The target is a HEPN AbiU2-like domain-containing protein from Gammaproteobacteria: MNDEFRTVTDISSSLNEFKKLISSNIFNQPDNPFFKSALIHLLILSRDLTQKSYIKGKTIDFTDDMVVTDKIKNVTFLIKHARDAVCHIDSQNHVLCKENNIMFSFNVIFGKGTLAQIGDLTMTSDYDDDICIFFGDQKIYLVRHIIRAVKEAELYLKEYYKNTEYSFFLSNC

The starting binder is a nanobody (VHH): EVQLVESGGGLVQTGDSLRLSCAASGSTISLLSAAWFRQAPGKQRELVARVDRDGDASYADFAKVRFTISRDTAKQTVYLQMSSLRPEDTAVYYCAVATEDGGYWGQGTQVTVSS

Modelled complex:
């Protein structure tokens, strides 16, 4: 009983924090010194929310705009792997900043373009209206993956609690 | 840390009125919405009334005519004015608030309506 209220409180806190980060304009500022920290926090929050949706009975499982593998079967796994990988990504920011291009911070492309080619591996962003984050041989989009997955988790979690006393605590997120 | 204290409950007769108060104390960054719930013995806790961040109120069907929720932002206090009380209104009444940092419950105040 107290565990369920704690779960709802954690969901509410994660949703509020996620929405504050998205509305903060940090992700339009590639040279912001907090860009990497905000992205790490965003991945932590999105992983928390998609995991809670999974635990409550719905895996956020779309595969649009991603490469499906044995380990990355859907966007929930993509977010998990991106969150896990982000600490290793932060060592590459210094190299990209020397390119004198606003599209180079933390292995990130703002809009459509190609970041680098290493052998047969090409780091390409396919969309002008998104931000693409690269980690290893994988990529994740801010809008198409992270924001969409969190919105789908939010809708499910609010529906899950809608006929309970806990729905009041989720209504202001 | 927000602490909620309800008051104004008690034993009354059918047809009487009561005003419940819920005072929020401690650090309150932003009080987004507030609500009153009630729980009768052996029943689930149910929403009575809520007031949102814009000041718009809404009510359960049983409360629409007889109860009024309001708040005083200067005092950080939420009220439930109950009139034409009936024995079926007998319950523990709980204040709840939502903030940007999460939600809080009060300890509850007993309302008992005798015939």
């Amino acid at each position: 009983m107290n565990d369920e209220f704690r779960t709802v409180t954690d969901i509410s806190s994660s949703l509020n924090e996620f929405k504050k980060l998205i509305s903060s304009n940090i992700f339009n500022q590639p040279d912001n010194p907090f860009f990497k920290s905000a992205l790490i926090h965003l991945l932590i929050l999105s992983r928390d929310l998609t995991q809670k949706s999974y635990i409550k009975g719905k895996t956020i499982d779309f595969t649009d705009d991603m490469v499906v593998t044995d380990k990355i079967k859907n966007v929930t796994f993509l977010i998990k792997h991106a969150r896990d990988a982000v600490c290793h990504i932060d060592s590459q920011n210094h190299v990209l900043c020397k390119e004198n291009n606003i599209m180079f911070s933390f292995n990130v492309i703002f809009g459509k373009g190609t970041l680098a080619q290493i052998g047969d591996l090409t780091m390409t962003s396919d969309y002008d209206d998104d931000i693409c984050i690269f980690f290893g041989d994988q990529k994740i989009y801010l809008v198409r993956h992270i924001i969409r997955a969190v919105k789908e988790a939010e809708l499910y979690l609010k529906e899950y609690y809608k006929n309970t006393e806990y729905s009041f605590f989720l209504s202001n997120c | 840390e927000v602490q909620l204290v309800e008051s104004g409950g008690g034993l009354v007769q059918t047809g009487d009125s009561l005003r419940l108060s819920c005072a929020a104390s401690g650090s309150t960054i932003s009080l987004l919405s507030a609500a009153w719930f009630r729980q009768a013995p052996g029943k689930q806790r149910e929403l009575v009334a809520r007031v949102d961040r814009d000041g718009d109120a809404s009510y359960a069907d049983f409360a629409k005519v007889r109860f009024t929720i309001s708040r005083d932002t200067a005092k950080q206090t939420v009220y439930l004015q109950m009139s034409s009380l009936r024995p079926e209104d007998t319950a523990v009444y709980y204040c709840a608030v939502a903030t940007e940092d999460g939600g809080y419950w009060g300890q509850g105040t007993q309302v008992t309506v005798s015939s």

The site brings together two mostly helical stretches of the target: F5, V8, T9, S12, S13, N16 and K20 near the N-terminus, and E165, F168, F169, S171 and the loop residue N172 near the C-terminus. The nanobody meets them with all three CDRs and with framework residues F37, R45 and W105. Its numbering is sequential, not Kabat or IMGT. All structures and binding changes here are computed by a model that assesses predicted interfaces; none is measured.

### Design 1: R50L + A96L

In the starting binder, R50 in CDR2 lies against target F168 and hydrogen-bonds to S171, while A96 in CDR3 touches target F168 and F169. With leucine at both positions, the design is predicted to bind far worse. The model finds no reliable pose. Lost polar contact at 50 or crowding at 96 could be responsible, but the pair does not separate them.

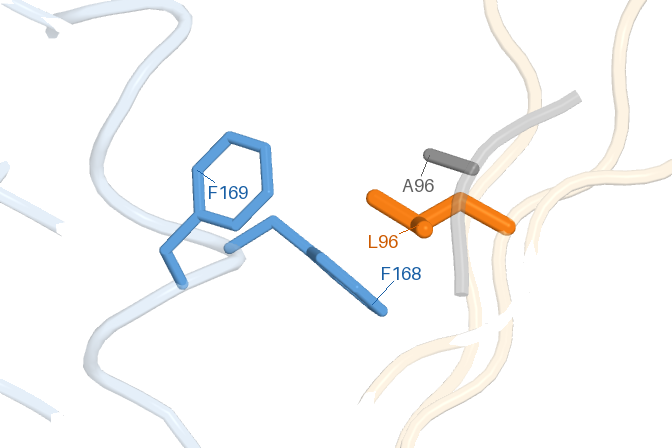
A96L beside target F168 and F169, with the old side chain in gray, the new one in orange and target residues in blue. Each close-up shows one of several predicted models, with close polar atoms joined by dashes; the description keeps to bonds found in a majority of the models.

### Design 2: A35F

A35 in CDR1 rests its methyl group on target F168. The phenylalanine variant is a much poorer predicted binder than the start, with no dependable placement on the target. Pairing two aromatic rings can be favorable, but there is probably too little room here for another ring.

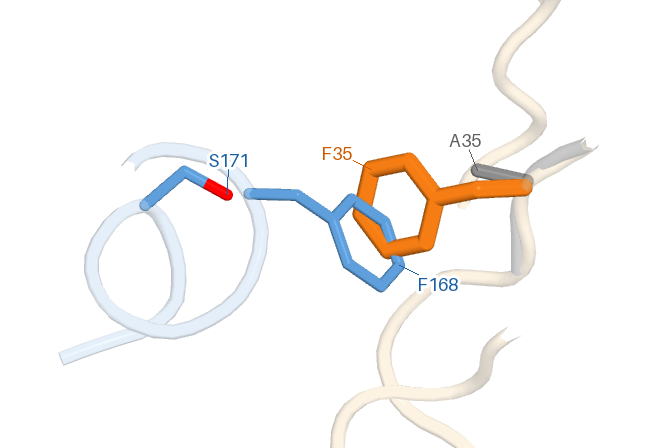
A35F laid onto the earlier design's pose, with target F168 and S171.

### Design 3: R50A

This edit alone trims away the arginine that reaches target F168 and S171. The design is predicted to bind worse, so the start remains the running best. Its pose is uncertain, though a plausible cost is that alanine has neither the reach nor the hydrogen-bond donors of arginine.

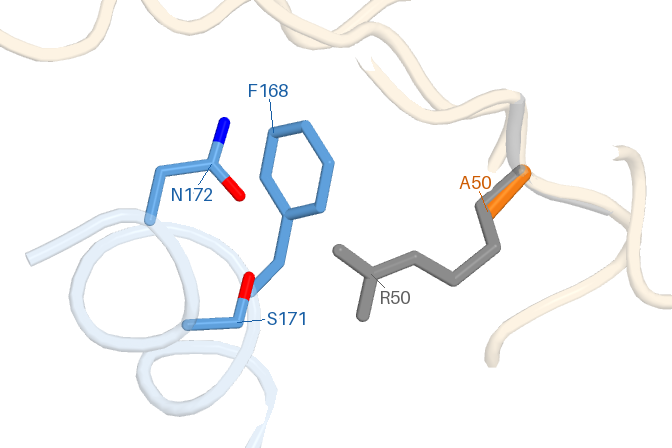
R50A laid onto the earlier design's pose, with target F168, S171 and N172.

### Design 4: A34R

A34 in CDR1 only grazes target F168. Arginine here gives a better predicted binder, which becomes the running best. R34 has just as little contact with F168, so the contacts do not explain the gain.

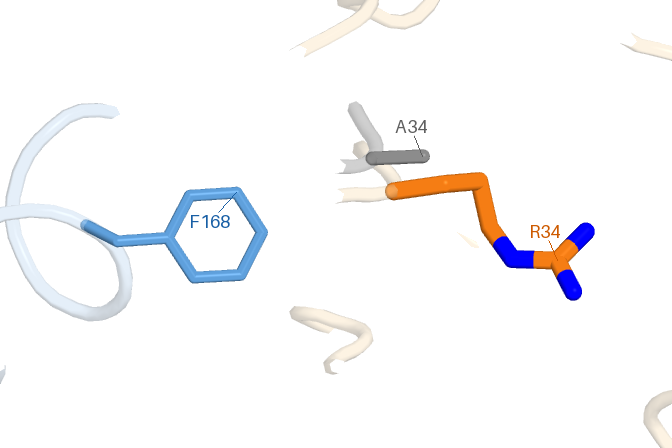
A34R with target F168.

### Design 5: R34I + G102L

Both binder positions have only marginal contact, R34 with target F168 and G102 in CDR3 with target T9 and S12. Together the edits make a far poorer predicted binder, which the model cannot place with confidence. Glycine allows backbone angles that leucine disfavors, so CDR3 may be strained, but removing R34 could also contribute.

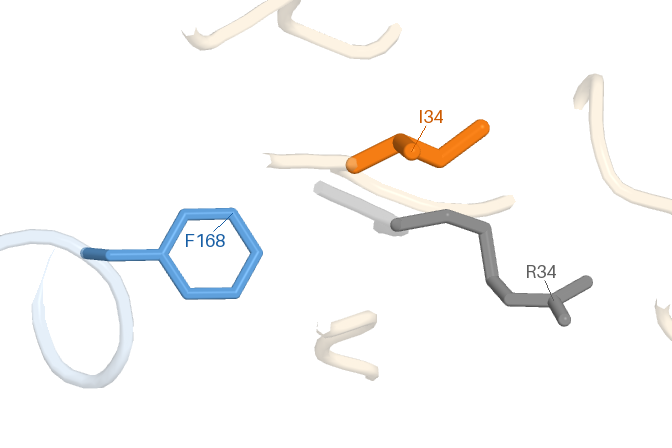
R34I with target F168.

### Design 6: R50S

A short polar side chain replaces the arginine that lies on target F168 and bonds to S171. This is predicted to bind worse than the running best. S50 still contacts F168, but the bond to S171 is gone, probably because the hydroxyl cannot span the distance.

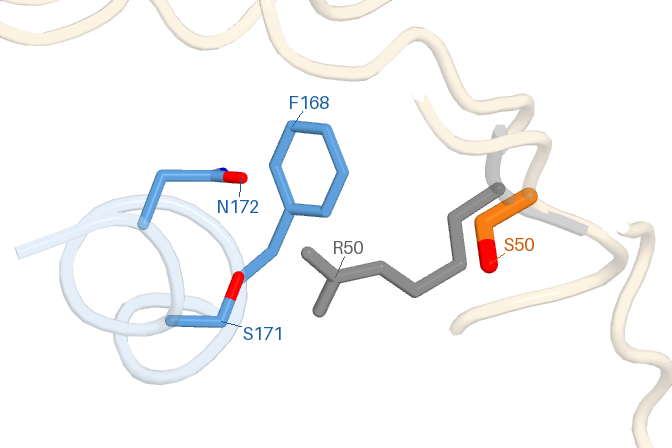
R50S with target F168, S171 and N172.

### Design 7: R34G + E100R

Binder R34 is at the fringe of target F168, whereas E100 in CDR3 forms a salt bridge with target K20 and a backbone hydrogen bond to N16. The variant is predicted to bind much worse, and no trustworthy pose emerges. Putting a positive charge opposite K20 would turn attraction into repulsion, a likely penalty, although its share cannot be separated from that of R34G.

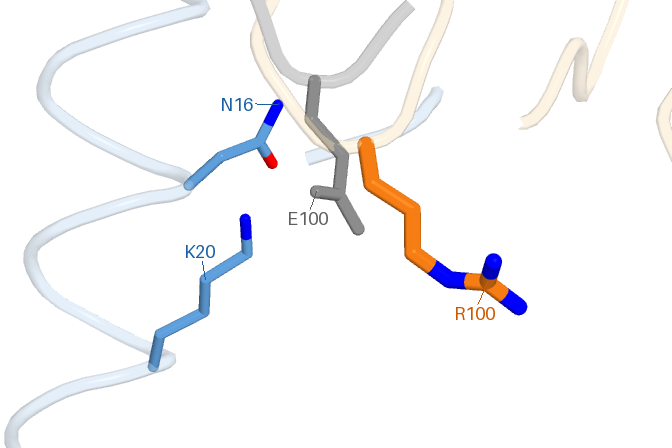
E100R with target N16 and K20.

### Design 8: A96G

The methyl group of binder A96 sits against target F168 and F169. Deleting it yields a far poorer predicted binder without a settled pose. That methyl probably fills a small space beside the rings, and glycine may also loosen the base of CDR3.

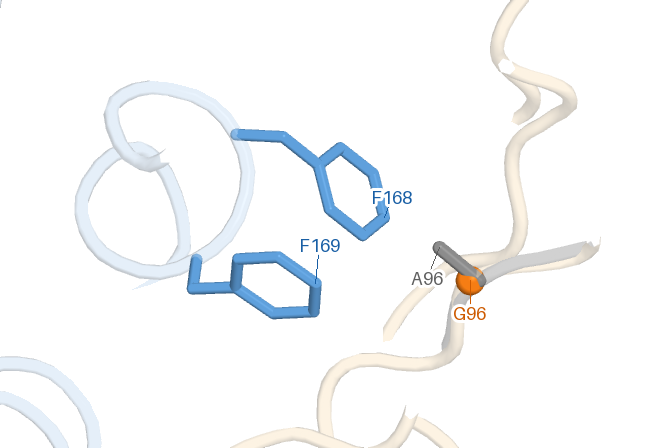
A96G with target F168 and F169.

### Design 9: G103L

G103 in CDR3 lightly brushes target F5, T9 and F169. With leucine there, the design is predicted to bind far worse, and the running best still carries only A34R. The model gives no convincing complex. Despite the nearby aromatic rings, leucine's branched, nonpolar end may fit badly beside T9.

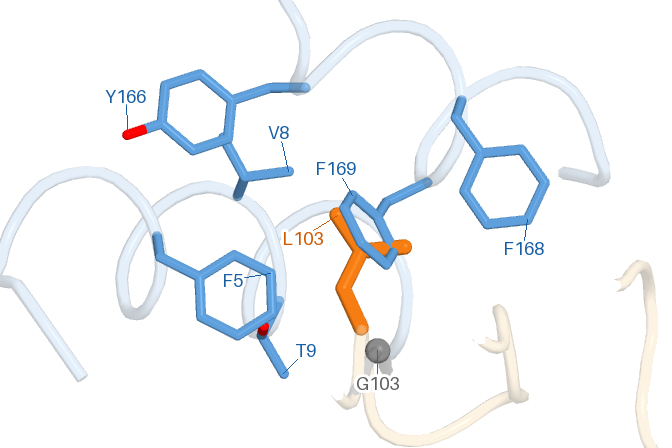
G103L laid onto the earlier design's pose, with target F5, V8, T9, Y166, F168 and F169.

### Design 10: S33A + D101G

S33 in CDR1 contacts target F168 and hydrogen-bonds to N172, while D101 in CDR3 hardly reaches target T9 and S13. The result is a better predicted binder, and both edits join A34R in the running best.

A33 keeps the F168 contact and gives up the bond to N172, which now bonds to binder R50. G101 stays at the margin of T9 and S13. The change of partner may compensate for the lost hydroxyl, and glycine may let CDR3 settle more easily, but neither edit can be credited alone.

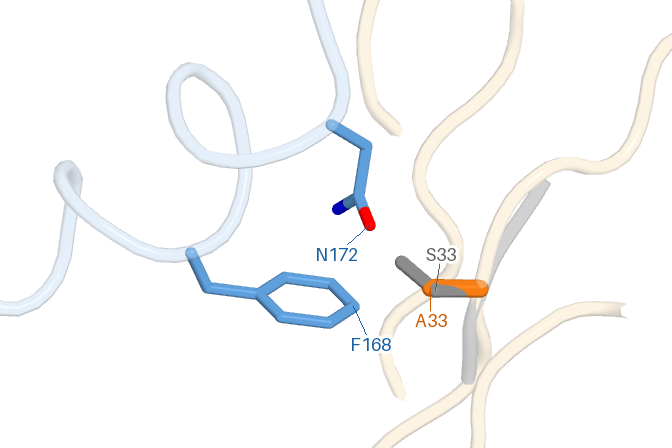
S33A with target F168 and N172.

### Design 11: A98K

In the running best, A98 in CDR3 lies against target F168 and F169. Lysine leaves predicted binding about the same and is not kept. K98 retains both rings, reaches target C173 and hydrogen-bonds to the backbone of S171. Meanwhile, target N172 loses its contact with binder L32 and its bond to R50, so the gains and losses may cancel.

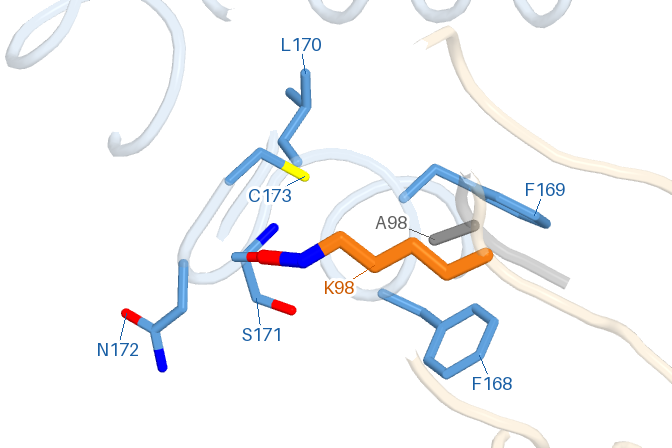
A98K with target F168, F169, L170, S171, N172 and C173.

### Design 12: R50P

Binder R50 now bonds to both S171 and N172 on the target while resting on F168. Proline makes this a poorer predicted binder than the running best.

The pose shifts, with P50 against F168 and F169. Binder A33 moves from F168 to F169 and binder F37 picks up target F5 and Y166, but L32 leaves N172 and A35 leaves F168. The new packing apparently does not repay the lost hydrogen bonds and displaced CDR1 contacts.

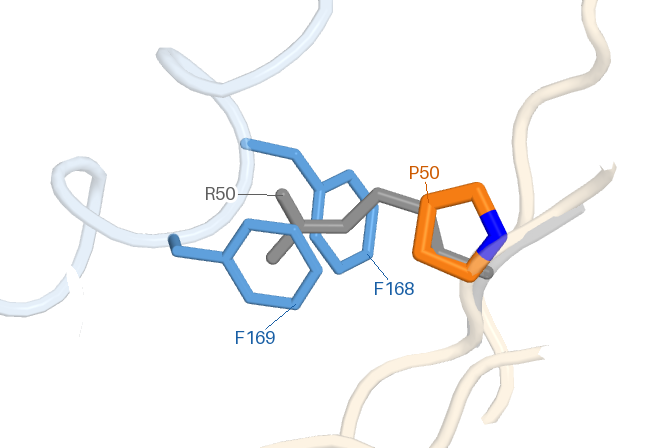
R50P with target F168 and F169, the old binder laid onto the new pose.

### Design 13: S30T

S30 in CDR1 has no consistent contact with the target. Predicted binding is essentially unchanged with threonine, so serine stays. T30 also finds no steady partner, which likely explains why the extra methyl matters so little.

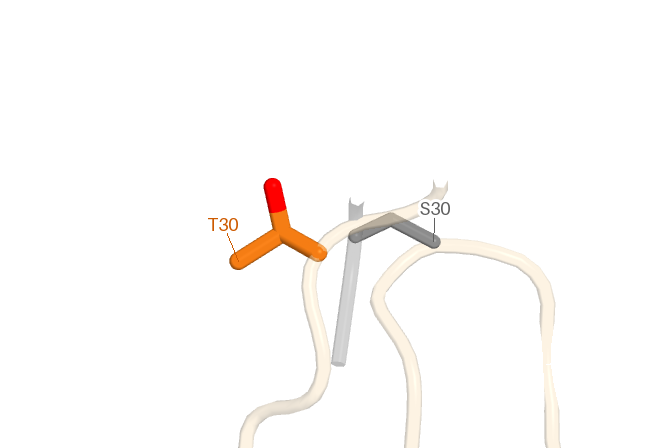
S30T, with no target residue close enough to be drawn.

### Design 14: A35V + E100D

Binder A35 touches target F168, and E100 engages target N16 and K20. The double variant is predicted to bind far worse. Although both edits are chemically modest, the model no longer settles on a pose. Valine may crowd F168, as suspected for A35F, and the shorter aspartate may reach K20 poorly. Either or both could account for the drop.

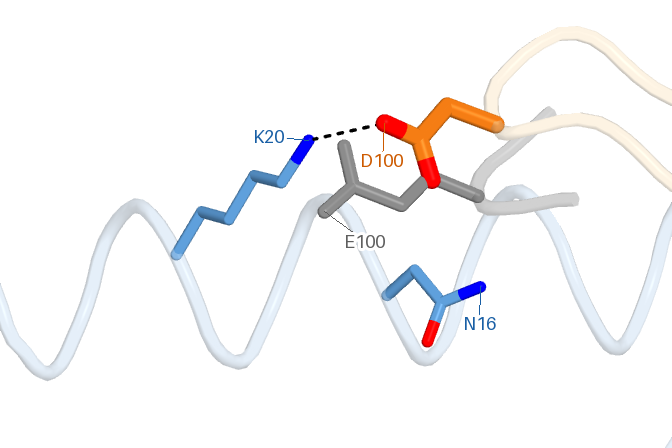
E100D with target N16 and K20.

### Design 15: R34W + R50T

Binder R34 skims target F168, while R50 lies on that ring and bonds to S171 and N172. This design is predicted to bind about as well as the running best and is not carried forward.

W34 remains peripheral, T50 keeps the F168 contact without the hydrogen bonds, and binder A98 loses target F169. These contacts do not explain why the design holds up. Tryptophan may compensate indirectly, or threonine may suit position 50 better than the other replacements; either way, the R50 bonds seem dispensable in some contexts.

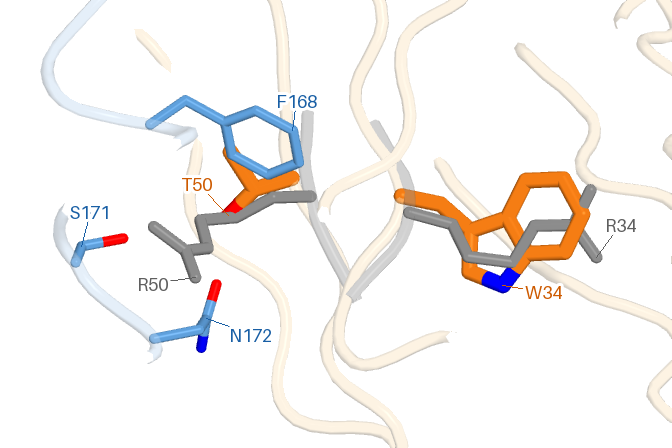
R34W + R50T with target F168, S171 and N172.

### Design 16: G103N

Binder G103 has only glancing contact with target F5, T9 and F169. The asparagine variant is predicted to bind better and becomes the running best.

N103 fits against F5 and F169 and hydrogen-bonds to target T9 and S12. Binder G101 also gains a backbone hydrogen bond to target S13, while A98 loses its contact with F169. Asparagine is close to leucine in size, so the contrast with G103L suggests that shape and polarity matter: a flat amide can lie beside the rings and also satisfy the neighboring hydroxyls.

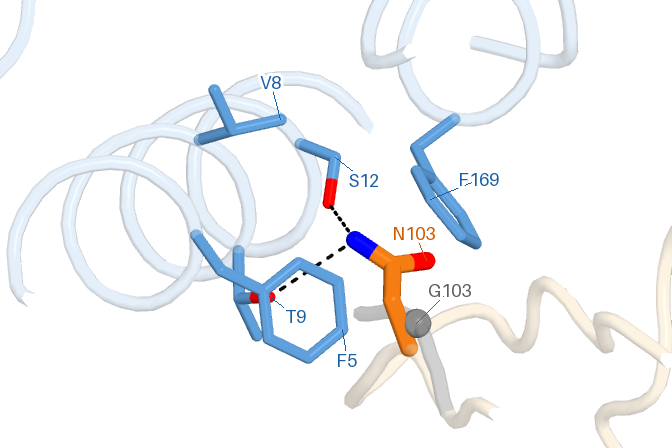
G103N with target F5, V8, T9, S12 and F169.

### Design 17: N103W

Tryptophan replaces the asparagine that contacts target F5 and F169 and bonds to T9 and S12. It gives a much poorer predicted binder, so N103 stays. No reliable pose is found. The indole is probably too bulky for this space and unable to reproduce the amide's hydrogen bonds.

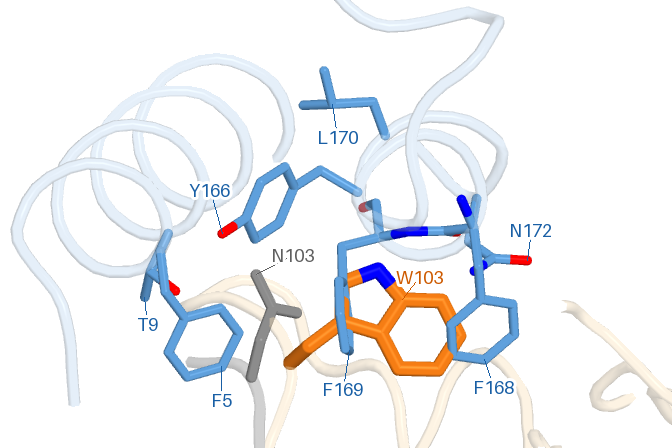
N103W laid onto the earlier design's pose, with target F5, T9, Y166, F168, F169, L170 and N172.

### The overall best and what the target wants

The overall best is design 16, which carries S33A + A34R + D101G + G103N. It has a confidently modelled interface and is a far better predicted binder than the start.

Its sequence is: EVQLVESGGGLVQTGDSLRLSCAASGSTISLLARAWFRQAPGKQRELVARVDRDGDASYADFAKVRFTISRDTAKQTVYLQMSSLRPEDTAVYYCAVATEGGNYWGQGTQVTVSS

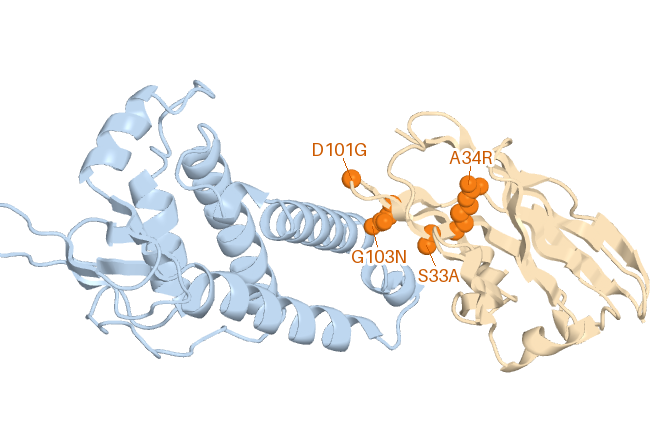
The whole final complex, with the target in pale blue, the binder in pale orange and side chains that differ from the start as orange spheres.

The predictions favor a close fit around target F168 and F169. Binder alanines 33, 35, 96 and 98 gather around F168, with framework F37, R45 and W105 extending the surface over target E165, F5 and F169. Alanine looks especially well suited to 35, where a ring is strongly disfavored, and to 96, where losing the methyl is costly. Valine at 35 and leucine at 96 are suspect too, though each appears only alongside another edit. Position 98 accepts lysine without a net gain.

Around this core, the predictions favor polar groups with suitable reach: asparagine at 103 for target T9 and S12, glutamate at 100 opposite K20, and arginine at 50 for S171 and N172. The case for E100 rests on its contacts and on paired edits, and R50 can give way to threonine when W34 accompanies it. Arginine is favored over alanine at 34 for reasons the contacts do not reveal, and G101 is favored in combination with A33.

The changes to avoid, by these predictions, are bulky hydrophobic residues at 35 or 103, glycine at 96, alanine, serine or proline alone at 50, and probably a positive charge facing target K20.